Interviewer: The target is a DUF2703 domain-containing protein from the Bacteroidota/Chlorobiota group, and the chain used here may be only one domain of it. The binder is an 84-residue minibinder.

Target sequence: MVRVEVQYFRGCPNSDEMIRQVKEAIKDLDGVEYNEVLIETEELARKYGFRGSPTLLINGKDFEGMPIPPLASLSCRVYIKGLPTIEQIREKISSILENK

Starting binder sequence: SKEEDLERAMKQLRDYMLFILREELPGLDPKIIEEVYDKYEPKLRKWVKKFVEKDEEVPTKEAIKKFGAPILEELKEIDKKLNQ

Computed backbone of the complex, before any changes:
Amino acid sequence: MVRVEVQYFRGCPNSDEMIRQVKEAIKDLDGVEYNEVLIETEELARKYGFRGSPTLLINGKDFEGMPIPPLASLSCRVYIKGLPTIEQIREKISSILENK
Amino acid sequence: SKEEDLERAMKQLRDYMLFILREELPGLDPKIIEEVYDKYEPKLRKWVKKFVEKDEEVPTKEAIKKFGAPILEELKEIDKKLNQ
């Protein structure tokens, strides 16, 4: 079972697109548990170690390798290299599923 | 390239800042909001470039505080004059 989680805050420019990409990446995969977590408050941001919206976690690990920040806060995350593509997301999850 | 990375970062920040500013001043013409934002964009770009060149995360909350506040102050003055 691969756990896939998108943490997000409303109004951030990449949130809707990442959610769409993740759903497309996993739609035909078995053994995937998908969750969306809406982070609306500074308290929730601290609880989740929020890296900014959107954040994609696979089995609790950030897709880009970003560590939990020392002072998590409610903010939007800038993806300097762009969002992960559907293919990159699918490839990562499929690799984990194949190596279970 | 670093230039492509910078443009990508600037687009994301523009979208976020314009969203915030429009939420703060929903009755103000969006073109006016964009015009004032564009006045400050060169200073924001110079600041963001430092992070992009080092492959560091852009501290978005600081960007909003440092650049968004003076933009919002200027827009509030414009909005005030338009409602007189």

What does the site look like?

Designer: It is mostly loops. One stretch runs from Phe9 to Pro13, with Asn14 beginning a helix beside it. Another runs from Ser73 to Gly82, and Met66 sits nearby. Arg10, Arg77 and Lys81 bring positive charge, Val78 and Ile80 are greasy, and the loops offer backbone groups for hydrogen bonds. The binder faces this mainly with helix 1, helped by a loop and the start of helix 3. Everything here, structures and outcomes alike, is computed; no assay stands behind it, and whether any design really binds is unknown.

Interviewer: The starting design is the first baseline. Tyr16, on the binder's helix 1, rests against the target's Cys76. What does Tyr16Ser do?

Designer: The edit is predicted to be damaging. Ser16 still touches Cys76, so the contact survives in name. Serine is much smaller than tyrosine, though, and probably covers less of the surface. The baseline stays.

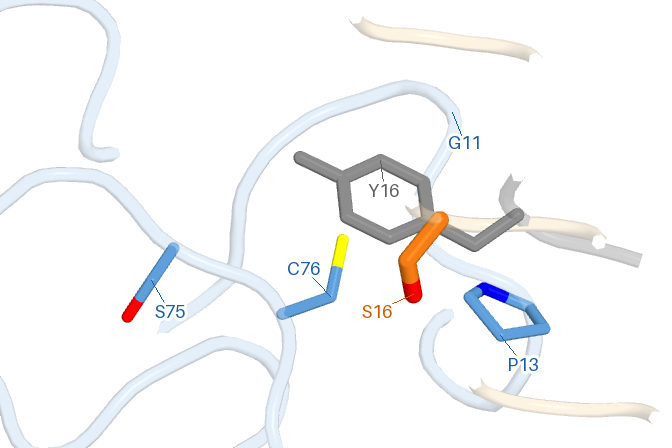
Tyr16Ser in close-up, with the old side chain gray, the new one orange, and the target's Gly11, Pro13, Ser75 and Cys76 blue. These views use one predicted model apiece and draw its polar contacts as dashes; a bond that most other predictions lack is treated as absent in the text.

Interviewer: Next is Gln12Gly/Tyr16Met. What does Gln12 do beforehand, and how does the pair fare?

Designer: This pair is predicted to be severely damaging: the model finds no placement it trusts. Before the edits, Gln12 hydrogen-bonds to the target's Asn14 and to the backbone of Tyr79, and lies against Val78 and Tyr79. Glycine has no side chain to do any of that, which likely contributes, but the share owed to Met16 can't be separated. The baseline is unchanged.

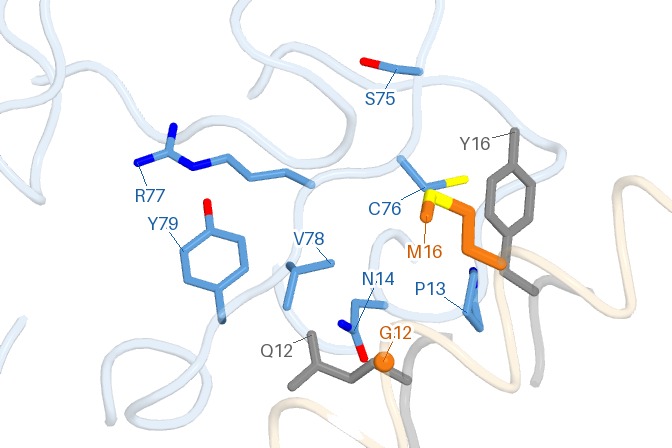
Gln12Gly and Tyr16Met, drawn with the target's Pro13, Asn14, Ser75, Cys76, Arg77, Val78 and Tyr79.

Interviewer: Then Leu13Gln/Tyr16Trp/Lys61Ala. Leu13 and Tyr16 are on helix 1, Lys61 on helix 3.

Designer: Again, severely damaging is the prediction, and the binding pose becomes uncertain. In the baseline, Leu13 sits against the target's Val78, Tyr16 against Cys76, and Lys61 pairs with Glu42 while touching Ser73. Putting a polar glutamine beside Val78 may hurt, but three edits arrive together and none can be singled out. The starting design remains the baseline.

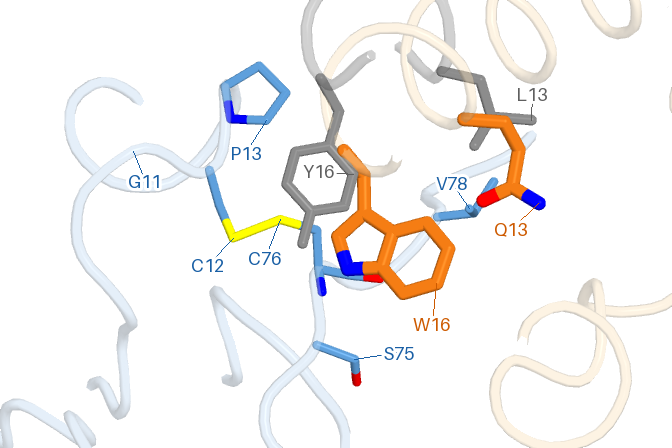
Leu13Gln and Tyr16Trp, with the target's Gly11, Cys12, Pro13, Ser75, Cys76 and Val78.

Interviewer: Leu13Glu comes alone. What happens?

Designer: On its own, the edit is predicted to be severely damaging. Leu13's one listed contact is with the target's Val78, and with Glu13 the model loses confidence in how the two proteins fit. A charged side chain is a poor partner for greasy valine, which is the likely reason. This variant is not carried forward.

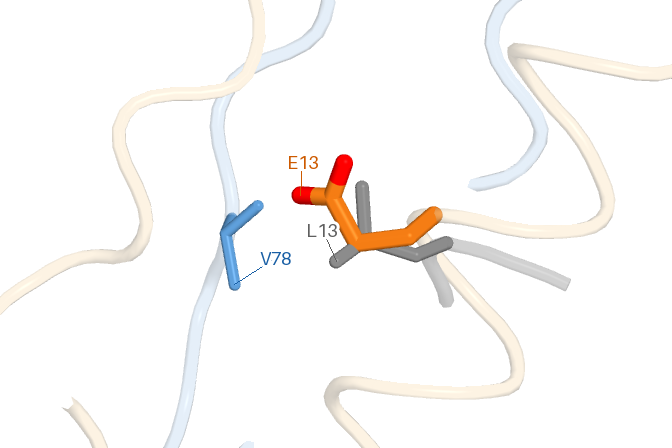
Leu13Glu beside the target's Val78.

Interviewer: Now Asp5Tyr/Tyr16Gln/Thr60Ala. Asp5 is near the start of helix 1, and Thr60 is on helix 3.

Designer: Severely damaging, by the prediction, with no reliable pose. Asp5 had formed a salt bridge with the target's Lys81 and touched Ile80; Thr60 had hydrogen-bonded to the backbone of Cys76, which Tyr16 also touched. Tyrosine gives up the negative charge facing Lys81, a plausible contributor, though the three effects are entangled. The baseline holds.

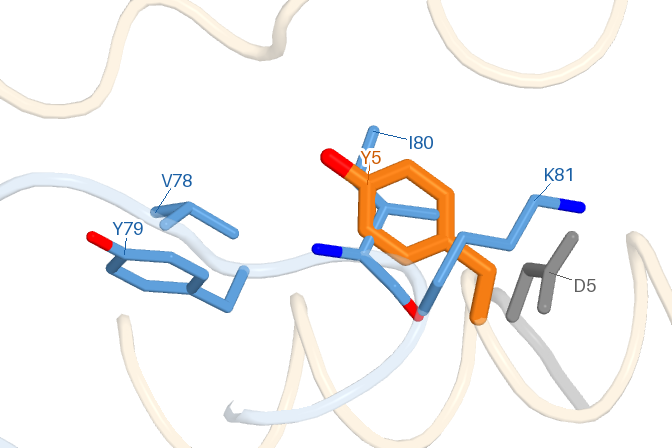
Asp5Tyr laid onto the earlier design's pose, near the target's Val78, Tyr79, Ile80 and Lys81.

Interviewer: What about Asp5Glu/Asp15Glu/Lys61Asn? Two of these keep the charge.

Designer: Even so, the variant is predicted to be severely damaging, and its pose can't be trusted. Asp5 had paired with the target's Lys81, Asp15 had rested on Pro13, and Lys61 had paired with Glu42. The contacts don't show which edit is responsible, or why. The starting design is still the baseline.

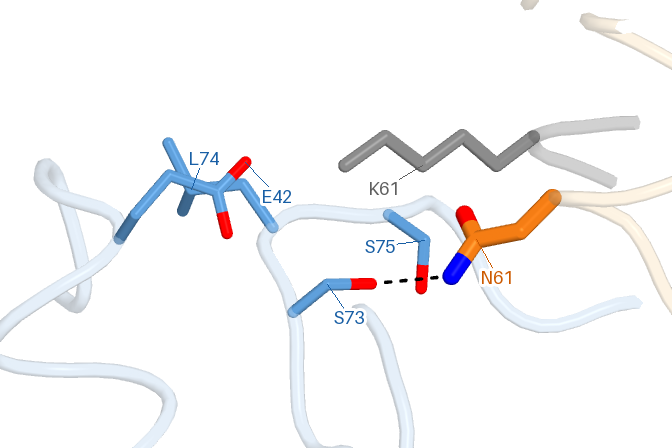
Lys61Asn, with the target's Glu42, Ser73, Leu74 and Ser75.

Interviewer: Tyr16Arg/Thr60Ser is next. What changes?

Designer: The pair is predicted to be advantageous, and it becomes the new baseline. Arg16 keeps the contact with the target's Cys76 and adds hydrogen bonds to the backbone of Arg10 and Gly11. Ser60 keeps Thr60's hydrogen bond to the backbone of Cys76 but no longer lies against that residue. Arginine's long polar side chain probably suits the exposed loop backbone, though the gain belongs to the pair.

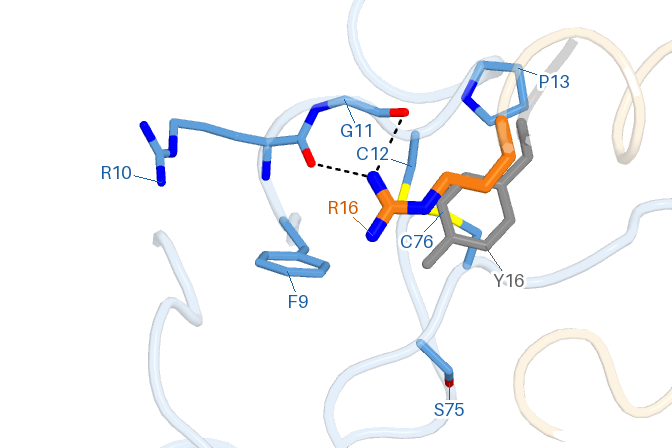
Tyr16Arg, with the target's Phe9, Arg10, Gly11, Cys12, Pro13, Ser75 and Cys76.

Interviewer: On that baseline, Asp15Glu/Phe19Val/Glu56Pro. Phe19 is further along helix 1, and Glu56 is in the loop.

Designer: The prediction is severely damaging. Glu15 still meets the target's Pro13, and Pro56 makes only glancing contact with Val78 and Ile80. Val19, however, loses Phe19's hold on Gly11, probably because it is smaller. Elsewhere, Arg16 drops its hydrogen bond to the backbone of Arg10. The edits came together, so the blame stays shared, and the Arg16/Ser60 design remains the baseline.

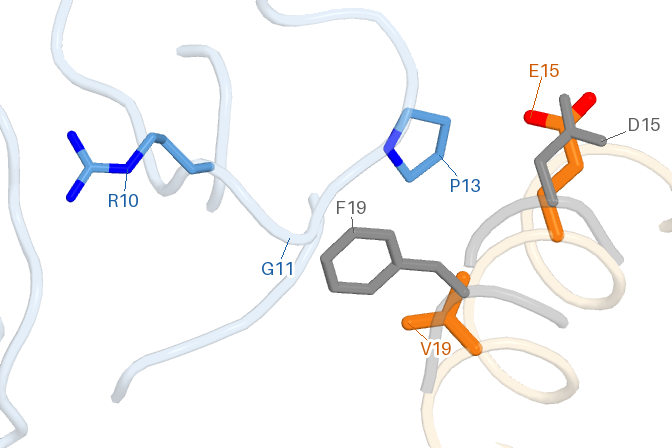
Asp15Glu and Phe19Val, with the target's Arg10, Gly11 and Pro13.

Interviewer: Consider Phe19Trp/Lys39Arg/Glu57Met. Lys39 is on helix 2, and Glu57 is in the loop against the target's Met66.

Designer: Together they are predicted to be advantageous, and all three are carried forward. Trp19 touches the target's Arg10 as well as Gly11, where Phe19 had reached only Gly11; its larger aromatic surface is a likely reason. Met57 keeps the contact with Met66. Position 39 has no steady target contact before or after, and nothing isolates any one edit's share.

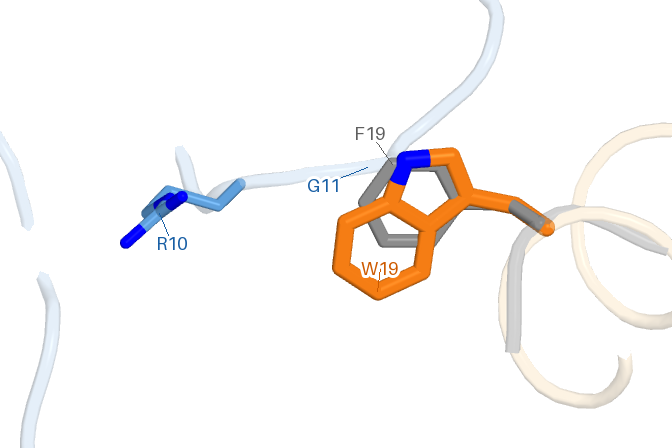
Phe19Trp over the target's Arg10 and Gly11.

Interviewer: Arg8Glu reverses a charge on helix 1, close to the target's Lys81. How does it do?

Designer: It is predicted to be severely damaging, and the model no longer places the binder with confidence. Arg8 had hydrogen-bonded to the backbone of the target's Ile80 and lain along Ile80 and Lys81. Opposite charges might have been expected to help near Lys81, so the shorter glutamate's loss of Arg8's contacts probably matters more. The baseline stays put.

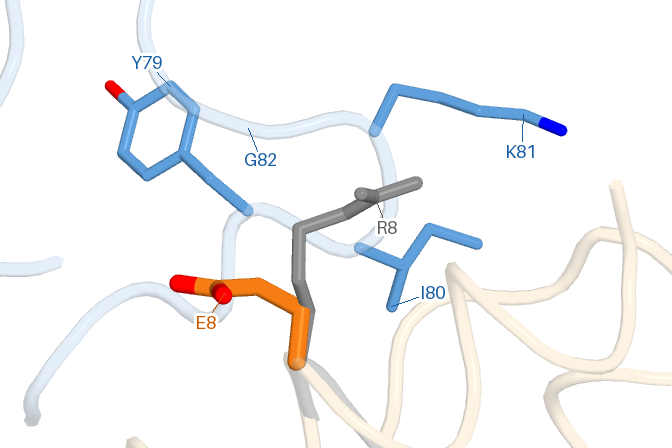
Arg8Glu laid onto the earlier design's pose, with the target's Tyr79, Ile80, Lys81 and Gly82.

Interviewer: And Arg16Tyr/Trp19Phe/Met57Glu, which puts three starting residues back?

Designer: Severely damaging, according to the prediction. Tyr16 touches the target's Cys76 but makes none of Arg16's hydrogen bonds to the backbone of Arg10 and Gly11. Phe19 keeps Gly11 and loses Arg10, while Glu57 still meets Met66. Less engagement with the Arg10–Gly11 loop is a reasonable explanation, shared among the edits. The baseline keeps Arg16, Trp19 and Met57.

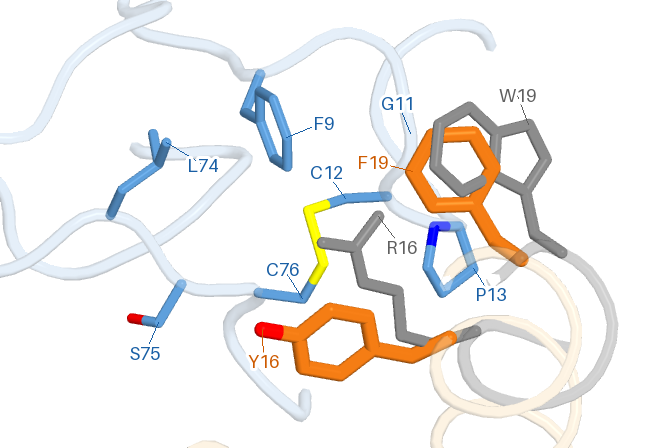
Arg16Tyr and Trp19Phe, with the target's Phe9, Gly11, Cys12, Pro13, Leu74, Ser75 and Cys76.

Interviewer: Leu13Gln now appears by itself. What is the prediction?

Designer: The edit is predicted to be severely damaging, and no dependable pose emerges. Leu13 had been in contact with the target's Val78. Glutamine is uncharged, so charge alone can't be the whole problem at this position; polarity beside a greasy residue is the likelier one. Leu13 stays in the baseline.

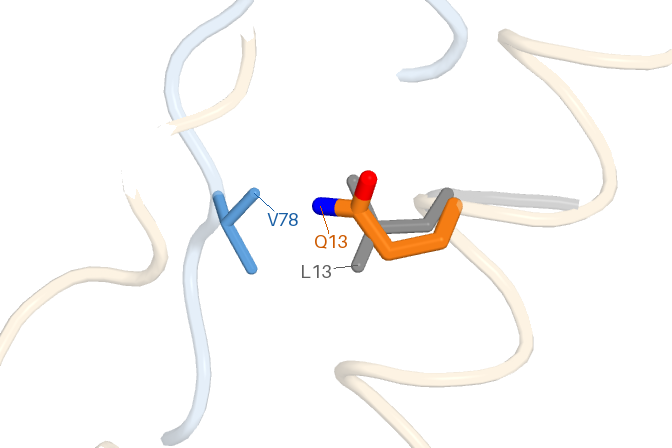
Leu13Gln laid onto the earlier design's pose, beside the target's Val78.

Interviewer: Lys61Asn is also tried alone. What does it do on helix 3?

Designer: Here the edit is predicted to be advantageous, and it joins the baseline. Lys61 had made a salt bridge with the target's Glu42. Asn61 gives that up, hydrogen-bonds to the backbone of Leu74 and touches Ser75 instead. A shorter, neutral polar side chain seems to suit this spot better.

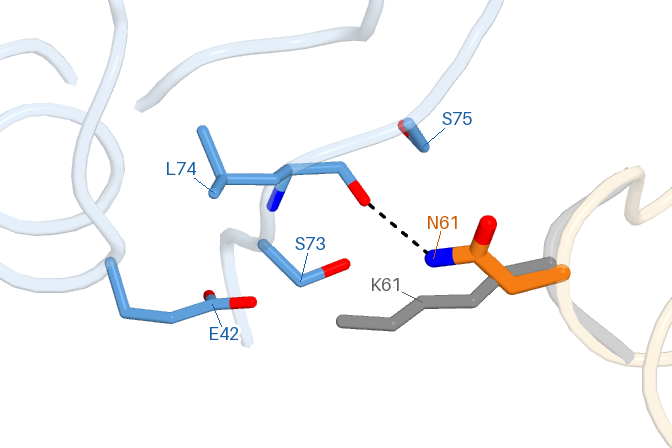
Lys61Asn, with the target's Glu42, Ser73, Leu74 and Ser75.

Interviewer: Then Met57Glu/Asn61Lys. What does the swap do?

Designer: The pair is predicted to be damaging. Lys61 regains the salt bridge with the target's Glu42 and a contact with Ser73, but the hydrogen bond to the backbone of Leu74 goes. Glu57 still touches Met66. Losing Asn61 probably accounts for some of the cost, though not provably all of it. Met57 and Asn61 remain in the baseline.

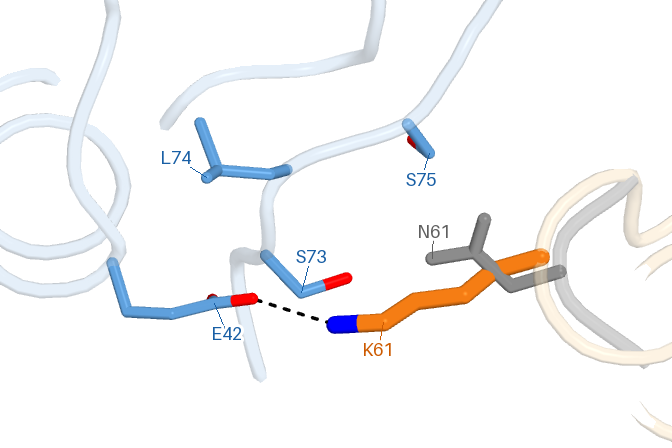
Asn61Lys, with the target's Glu42, Ser73, Leu74 and Ser75.

Interviewer: How about Asp5Pro/Arg8Ile/Met57His?

Designer: This variant is predicted to be severely damaging, with the pose left unresolved. At stake are Asp5's salt bridge with the target's Lys81, Arg8's hydrogen bond to the backbone of Ile80, and Met57's contact with Met66. Proline also tends to disrupt helices, a likely contributor at position 5, but the edits can't be untangled. The baseline is kept.

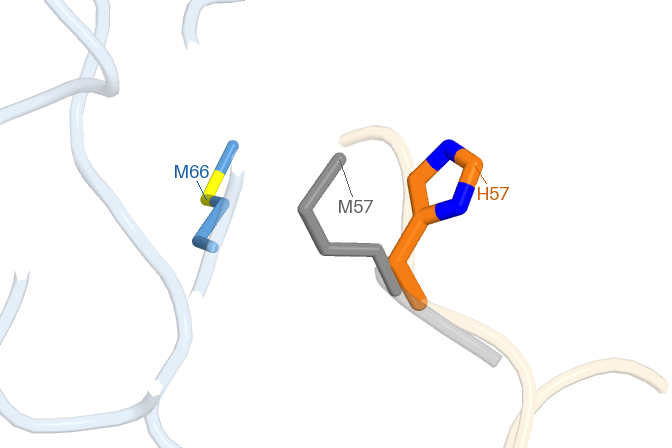
Met57His laid onto the earlier design's pose, near the target's Met66.

Interviewer: Arg8Gln/Asp15Glu/Glu23Met, all on helix 1?

Designer: Severely damaging again, as predicted, and without a credible pose. Arg8 had hydrogen-bonded to the backbone of the target's Ile80, Asp15 had touched Pro13, and Glu23 had paired with Arg10. Methionine can't form that salt bridge, which may matter, but no edit is isolated. The baseline does not change.

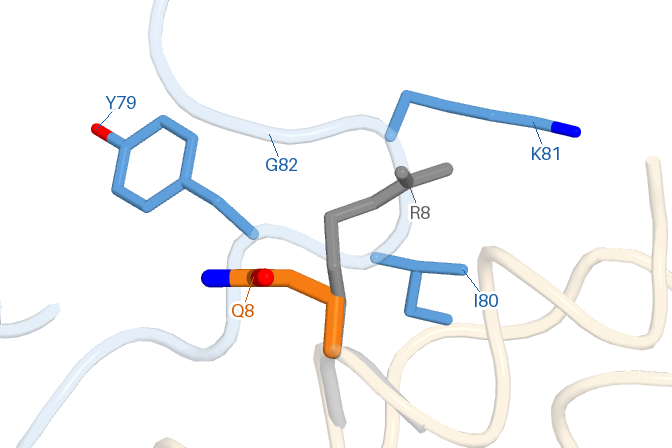
Arg8Gln laid onto the earlier design's pose, with the target's Tyr79, Ile80, Lys81 and Gly82.

Interviewer: And Gln12Glu, a near match in size?

Designer: It is predicted to be severely damaging, and confidence in the pose disappears. Gln12 had hydrogen-bonded to the target's Asn14 and to the backbone of Tyr79, touching both residues. Since the two side chains are so alike in size, the added negative charge is the likely culprit. Gln12 stays.

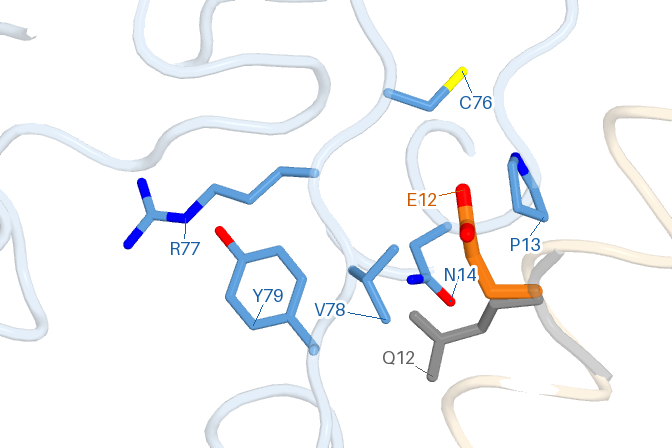
Gln12Glu laid onto the earlier design's pose, with the target's Pro13, Asn14, Cys76, Arg77, Val78 and Tyr79.

Interviewer: Which design stands at the end?

Designer: The baseline with Tyr16Arg/Phe19Trp/Lys39Arg/Glu57Met/Thr60Ser/Lys61Asn is the best overall. Taken together, these edits are predicted to be strongly advantageous over the start, with a confident modelled interface.

Final binder sequence: SKEEDLERAMKQLRDRMLWILREELPGLDPKIIEEVYDRYEPKLRKWVKKFVEKDEMVPSNEAIKKFGAPILEELKEIDKKLNQ

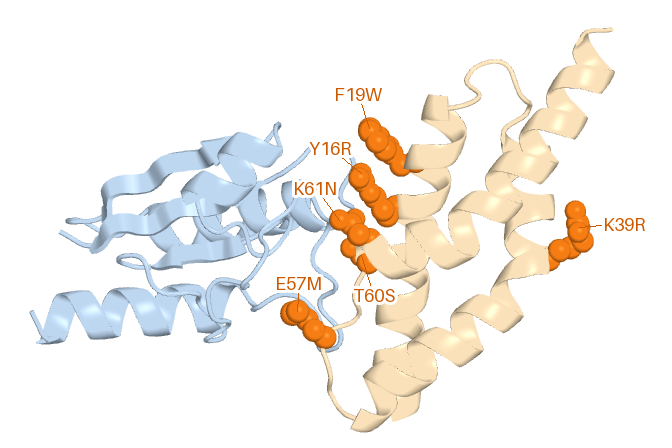
The whole final complex, target pale blue and binder pale orange, with side chains that differ from the start as orange spheres.

Interviewer: So what does this target want from a binder?

Designer: The predictions favor a helix with distinct jobs along its length. Position 13 needs a greasy side chain against the target's Val78; glutamate and glutamine each fail alone. Position 12 favors neutral glutamine for Asn14 and the Tyr79 backbone, and position 8 favors arginine for the Ile80 backbone: a lone change to glutamate is severely damaging at either.

Around the Arg10–Gly11 loop, a long polar arginine at 16 and a broad aromatic tryptophan at 19 look favorable, though both arrived with other edits. Glu23 adds a salt bridge with Arg10. On helix 3, asparagine at 61 has the clearest support, since it helps alone; serine at 60 keeps a hydrogen bond to the Cys76 backbone. Methionine at 57 suits Met66, with less certainty.

Asp5, opposite Lys81, and Asp15, on Pro13, are best left alone: every variant that changes them is predicted to be severely damaging, even with glutamate, although always in company. Above all, avoid polar or charged side chains facing Val78, and avoid trading away side chains that reach the loop backbone.